A binder for this site on a bacterial DUF3795 domain-containing protein faced a mixed chemical problem. The largely helical surface set greasy methionine and isoleucine side chains among glutamates, lysines and arginines, so a partner had to cover the nonpolar parts while leaving the charges with water or a polar neighbour.

Target sequence: MRCKRHPEQEAMALCEKFQVGYCHLCCEDPELPEGCQCSSPNVHCQFRTRCIVWEMSKKRRRRLLEAQG

Starting minibinder, 83 residues: SAEILRLALEQVASIFPGEPEMLRELRGLVEDYRRTRSRRRFRRLVRRVFRLFGRRLPTISGFIADVLADWFANVVIAVIENQ

Here is the predicted structure of the unmutated complex.
């Protein structure tokens, strides 16, 4: 699977629900607004138990809350 | 279930494609667990994945490394809860 924003890069994380790939460039900045994050965080998703994108979203949210203090 | 482990392992393979021998071993350990449902075999599989992570995660972003460690830990919990 290729990264949506960087088609030349392999995805390291995949949103199985919407079939969207995120490469390491999209994932490495936890504060990037369009970066690797779940697009439907408040809706049930059957893939969550193995979803790196969801884990990324949780850590991004945590870091944002800590930055706001 | 064991299928969750197999799918998770294929994501690990995508992240670390330069580890063909280790990935082959991990796939064998998944199959061993699927066949036996042994807690000992499951613990061996989990230890081997974290050994791979210990070797390879320092070569990537610390943020990504933390996410991957947490992600796999949650996969392990899901498998335990579905036994």
């Amino acid at each position: 699977m290729r990264c949506k924003r960087h088609p030349e890069q392999e995805a390291m994380a995949l949103c199985e629900k919407f079939q969207v790939g995120y490469c390491h460039l999209c994932c490495e900045d936890p504060e990037l607004p369009e970066g690797c994050q779940c697009s439907s965080p408040n809706v049930h998703c059957q893939f969550r138990t193995r979803c790196i994108v969801w884990e990324m979203s949780k850590k991004r949210r945590r870091r944002l809350l800590e930055a706001q203090g | 279930s064991a299928e969750i482990l197999r799918l998770a392992l294929e994501q690990v393979a995508s992240i670390f494609p330069g580890e063909p021998e280790m990935l082959r071993e991990l796939r064998g350990l998944v199959e061993d667990y699927r066949r036996t449902r042994s807690r000992r075999r499951f613990r061996r599989l989990v230890r081997r994945v974290f050994r791979l992570f210990g070797r390879r995660l320092p070569t990537i972003s610390g943020f990504i490394a933390d996410v991957l460690a947490d992600w796999f830990a949650n996969v392990v919990i899901a498998v335990i809860e579905n036994q």

The starting binder lay against the target mainly through helix 4, with support from helix 1. Each round edited the best design so far, called the parent. All structures and binding effects described here came from computation rather than measurement.

## Round 1: F63T and D70Y

On binder helix 4, F63 rested against target P30, M56, K59, R60 and R63, while D70 formed a salt bridge with target K59. In the prediction, F63T with D70Y appeared severely detrimental to binding. The variant could not be placed reliably on the target. Losing a broad aromatic surface and a charge pair together was a plausible cause, but their shares could not be separated.

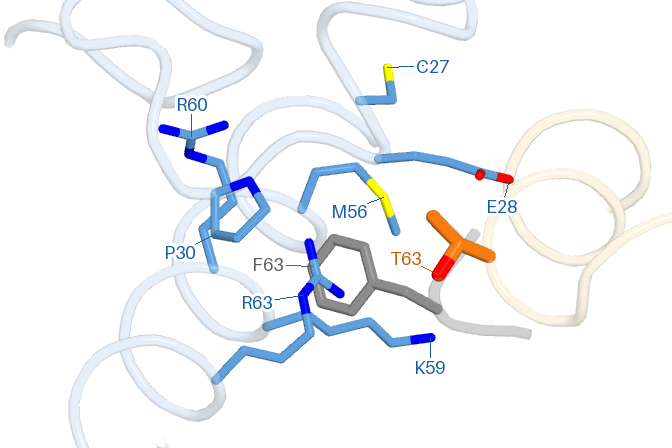
Binder F63T, with the old side chain in gray and the new in orange, among blue target residues including P30, M56, K59 and R63. In every panel, a dashed line is a polar contact in that particular model; the text counts only contacts that most of the models share.

## Round 2: L7Y and W71M

Binder L7, on helix 1, leaned on target R50. Binder W71, on helix 4, hydrogen-bonded to that arginine's backbone and lay against target R50, C51, I52 and E55. Had L7Y and W71M gone ahead, the parent would have been much the better binder, by prediction. Again no trustworthy bound arrangement emerged. Methionine has neither tryptophan's flat ring nor its NH donor, which may have mattered, although L7Y could also have contributed.

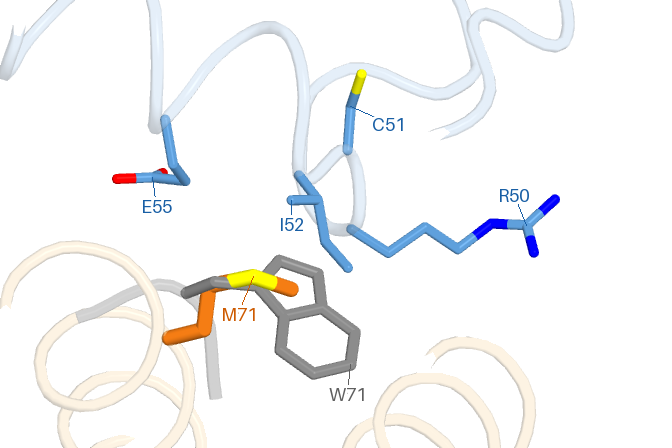
Binder W71M beside target R50, C51, I52 and E55.

## Round 3: L7E

L7E put an acid in place of the binder leucine resting on target R50. The modelled interaction lost strength against the parent. The glutamate only grazed R50, and binder Q11 lost its hydrogen bond to that residue's backbone. Opposite charges did not guarantee a salt bridge, and leucine's nonpolar contact may have helped position helix 1.

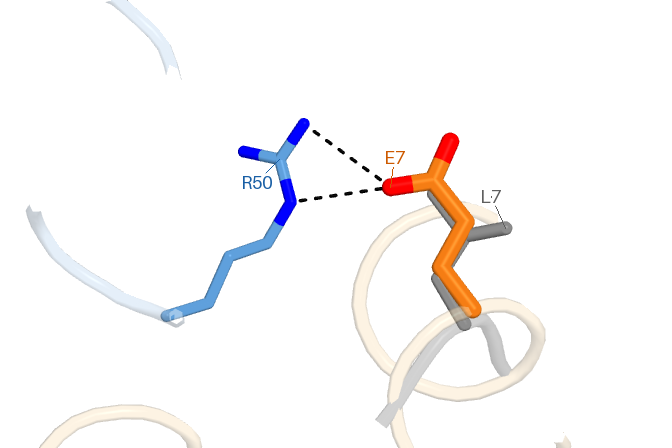
Binder L7E next to target R50.

## Round 4: L7R and A78F

L7R replaced the same leucine at target R50, while A78F enlarged a helix 4 alanine that just brushed target T49. So edited, the binder was predicted to bind less readily. Its R7 formed a salt bridge with target E16, but its F78 only skimmed target T49 and R50. Binder Q11 again lost its backbone hydrogen bond, suggesting that the new charge pair did not repay the disturbance around target R50.

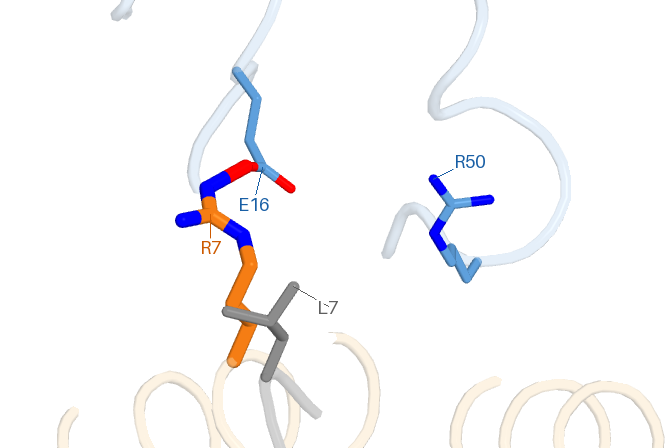
Binder L7R with target E16 and R50.

## Round 5: S14R and A78N

Binder S14, on helix 1, had no lasting target contact, and A78 was at the edge of target T49. The model estimated that S14R with A78N boosted binding, and this variant became the parent.

Neither new side chain gained a contact. Elsewhere, binder Q11 moved its hydrogen bond from the backbone of target R50 to that of M12. In a binder loop, T59 settled against target H24 and S61 hydrogen-bonded to target E28. Binder L7 eased off target R50, and binder F63 left target P30. The binder may have reseated itself, but the contacts did not reveal how, or which edit was responsible.

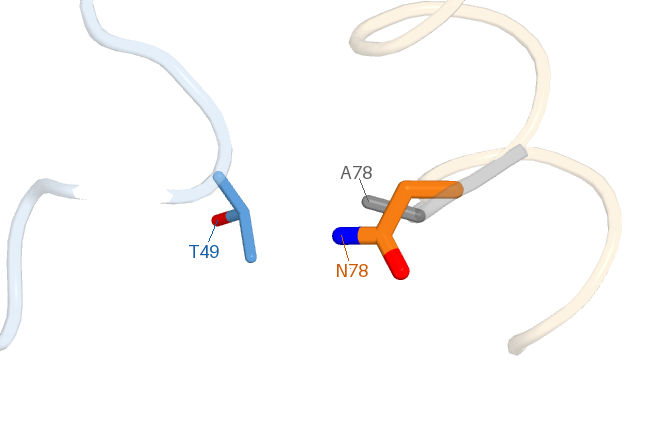
Binder A78N near target T49.

## Round 6: I64A and D70S

Both edits trimmed binder helix 4, where I64 touched target M12 and C27, and D70 paired with target K59 while lying near the like-charged E55. Computationally, the binder carrying I64A and D70S bound unfavorably compared with the parent. Its A64 kept the same neighbours, while S70 touched target E55 and made no salt bridge. Thinner nonpolar packing, the missing charge pair, or both probably outweighed any relief from repulsion.

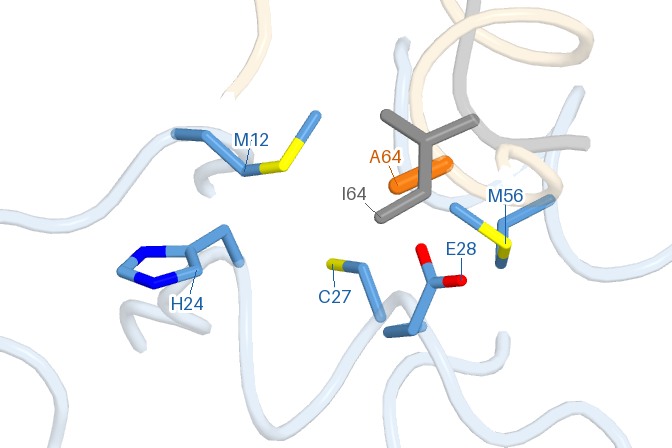
Binder I64A among target M12, H24, C27, E28 and M56.

## Round 7: D66W

In this parent, D66 on helix 4 made only glancing contact with target K59. D66W appeared detrimental to predicted binding. The tryptophan did lie against that lysine, and binder L68 reached target M12. However, binder T59 parted from target H24, and binder N74 lost its hydrogen bond to target E55. Accommodating the large ring may have pulled other parts of the interface out of place.

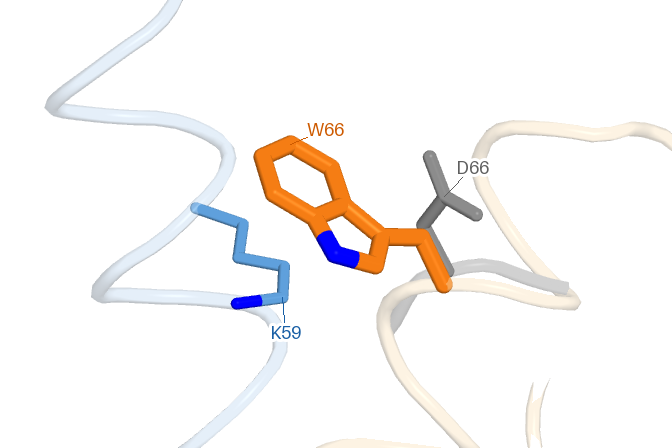
Binder D66W beside target K59.

## Round 8: F63Y

F63Y added a hydroxyl to the binder ring that lay against target M56, K59 and R63. With this edit, the parent was expected to be outperformed as a binder, and F63Y was carried forward alongside S14R and A78N.

The tyrosine kept target K59 and R63 but no longer touched M56, and binder I64 came away from target C27. A ring with a polar tip may have suited these neighbours, since lysine and arginine offer nonpolar stems with charged ends. No new hydrogen bond was seen to account for the gain.

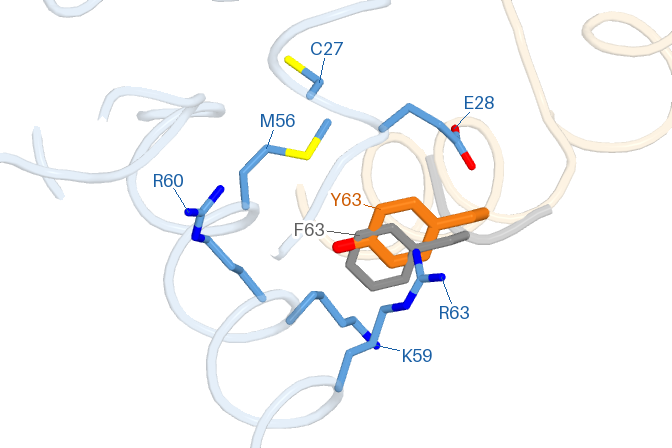
Binder F63Y amid target residues including M56, K59, R60 and R63.

## Round 9: L7P

L7P replaced a binder leucine that by now scarcely reached target R50. The computed interaction kept about the strength of the parent, which stayed in place. Proline made no persistent target contact, and binder I4 lost its contact with target R50. Proline usually strains a helix, so the tolerance suggested that this end of helix 1 had mattered less since round 5.

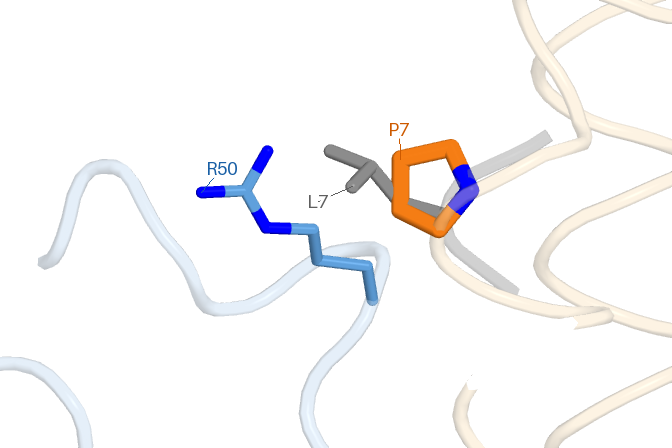
Binder L7P near target R50.

## Round 10: V67W and D70A

Binder V67 sat in helix 4 against target E55, M56 and K59, a turn away from the salt bridge between binder D70 and that lysine. Given V67W and D70A, the binder was predicted to bind far less readily. Its W67 touched target M56 and K59, while A70 merely grazed target E55. Despite some new packing elsewhere, binder T59 and I64 both left target H24, and binder Y63 left target R63. Crowding at the centre and the lost salt bridge were both likely contributors.

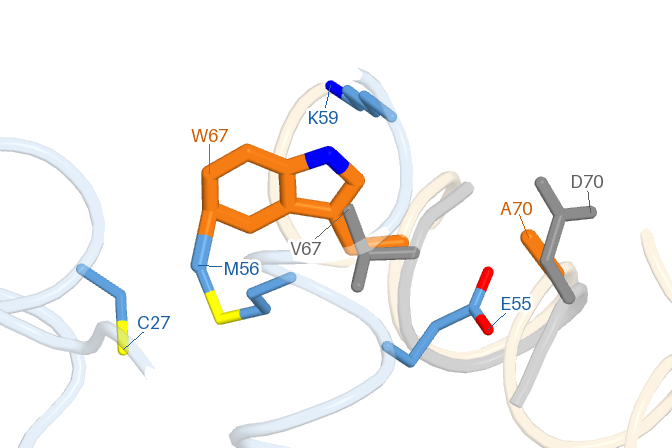
Binder V67W and D70A with target C27, E55, M56 and K59.

## Round 11: T59S and I64L

Binder loop residue T59 rested on target H24, and binder I64 touched target M12 and H24. The model estimated that T59S with I64L diminished binding. Both replacements kept those partners, with L64 also reaching target M56 and binder L68 meeting target M12. Touching more residues evidently did not ensure a better fit, and the contacts left the decline unexplained.

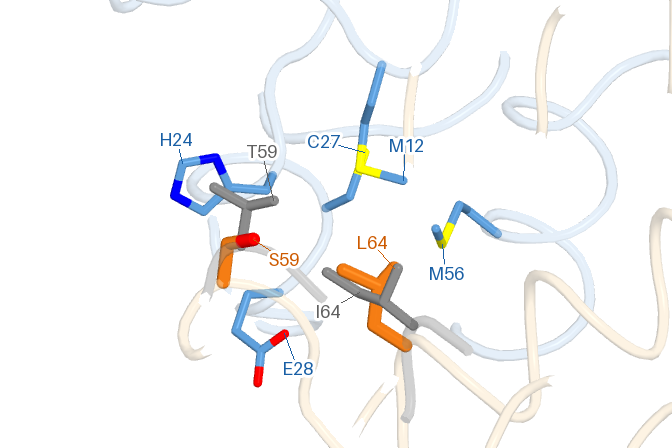
Binder I64L and T59S among target residues including M12, H24 and M56.

## Round 12: R47Q

R47Q removed a positive charge on binder helix 3 that lay close to the positive target K59. Computationally, the variant bound comparably to the parent, which was retained. The glutamine had no regular target contact. The repulsion was probably mild, as it often is between flexible side chains screened by water.

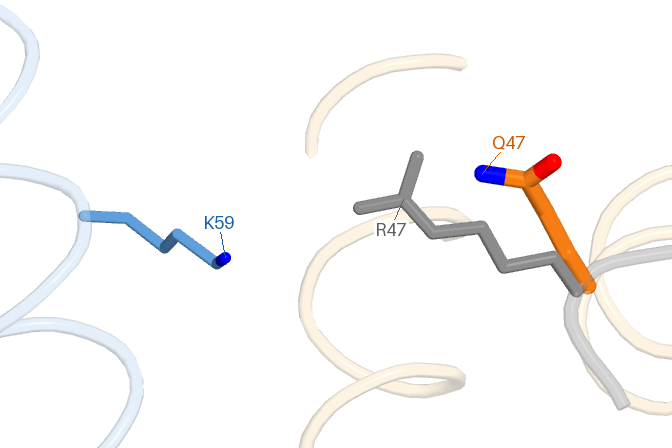
Binder R47Q with target K59.

## Round 13: I64L

I64L was now tried alone, at the binder position touching target M12 and H24. It appeared detrimental to modelled binding. Leucine kept both partners and added target C27 and M56, but binder W71 lost contact with target C51. This edit could therefore have accounted for the decline in round 11 without T59S. Because leucine and isoleucine are isomers, the preference probably reflected shape, with isoleucine branching closer to the backbone.

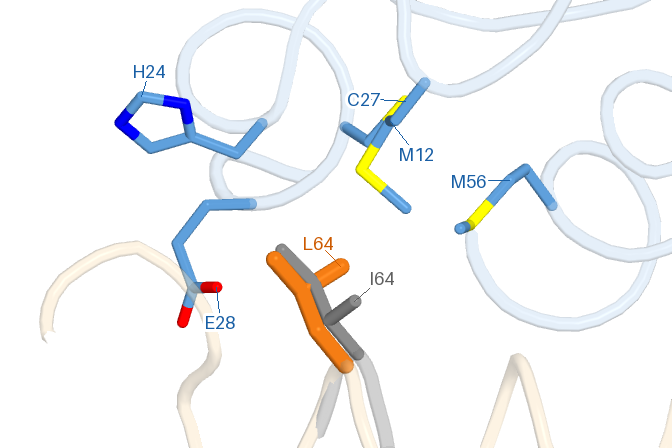
Binder I64L surrounded by target M12, H24, C27, E28 and M56.

## Round 14: S61E and Y63T

Binder S61 hydrogen-bonded to target E28, and binder Y63 lay along target K59 and R63. Had S61E and Y63T been adopted, the parent would have remained the better predicted binder. The glutamate found no stable partner, while the threonine touched and hydrogen-bonded to target K59 but missed R63. An acid was an unlikely partner for target E28, and threonine offered less surface than a ring, so either edit could have hurt.

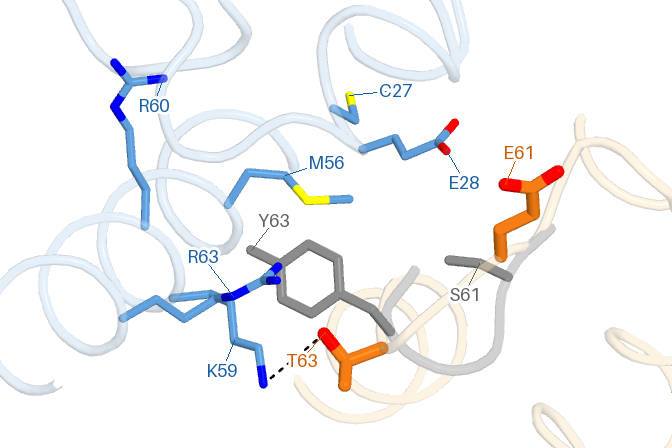
Binder Y63T and S61E with target residues including E28, K59 and R63.

## Round 15: Y63F and L68N

Y63F restored the original binder ring at target K59 and R63, while L68N replaced a helix 4 leucine resting on target I52. The predicted interaction lost a great deal of strength against the parent, and no dependable complex emerged. The round 5 design had docked with phenylalanine and differed from this variant only by L68N, which pointed to that edit for the collapse. A polar amide probably made a poor neighbour for the target's isoleucine.

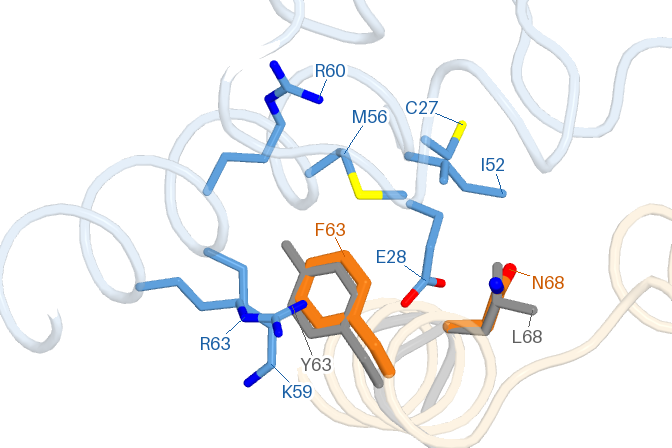
Binder Y63F and L68N with target residues including I52, M56, K59 and R63.

## Round 16: R47T

R47T put a short, neutral side chain in place of the binder arginine near target K59. With this edit, the binder was predicted to bind about as before, and the parent was kept. Like glutamine, threonine made no sustained target contact, again suggesting that this position contributed little.

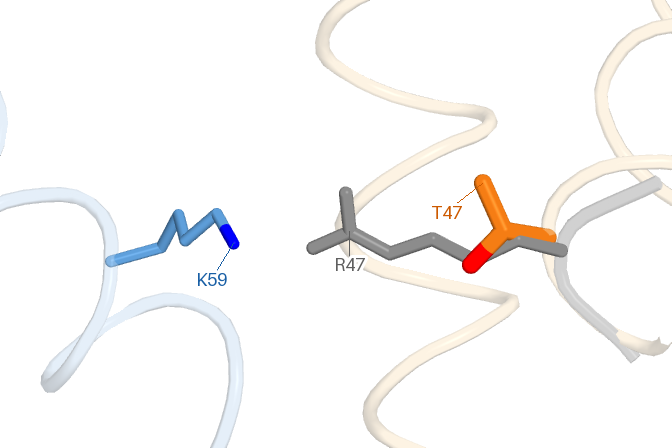
Binder R47T with target K59.

## What the predictions favored

The best design came from round 8, carried S14R, F63Y and A78N, and was predicted to bind far better than the start.

Final sequence: SAEILRLALEQVARIFPGEPEMLRELRGLVEDYRRTRSRRRFRRLVRRVFRLFGRRLPTISGYIADVLADWFANVVINVIENQ

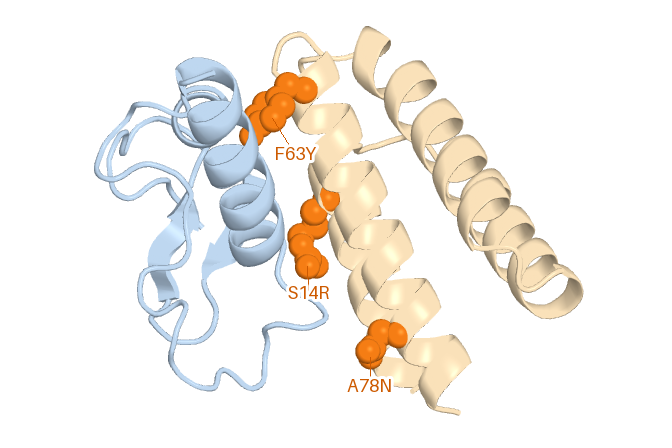
The final complex, with the target in pale blue, the binder in pale orange and the side chains changed from the start as orange spheres.

The predictions favored a nonpolar face on binder helix 4: isoleucine at 64 against target M12 and H24, compact valine at 67 against target E55, M56 and K59, and leucine at 68 against target I52. Aromatic residues flanked it, with binder Y63 along target K59 and R63, and binder W71 covering target C51, I52 and E55 while hydrogen-bonding to the R50 backbone.

Around this core, the favored design paired binder D70 with target K59, binder S61 with target E28, binder N74 with target E55, and binder Q11 with the backbone of target M12. Support for binder S61, V67, D70 and W71 came from paired edits, and Q11 and N74 were never varied.

The predictions argued against leucine at binder position 64, tryptophan at 66 and a polar amide at 68, and less conclusively against bulk at 67, an acid at 61, or losing either aromatic ring or the acid at 70. Binder position 47 tolerated change, as did position 7 in the final arrangement, although charged residues at 7 had fared poorly earlier. Above all, they favored side chains that fitted without displacing the contacts around them.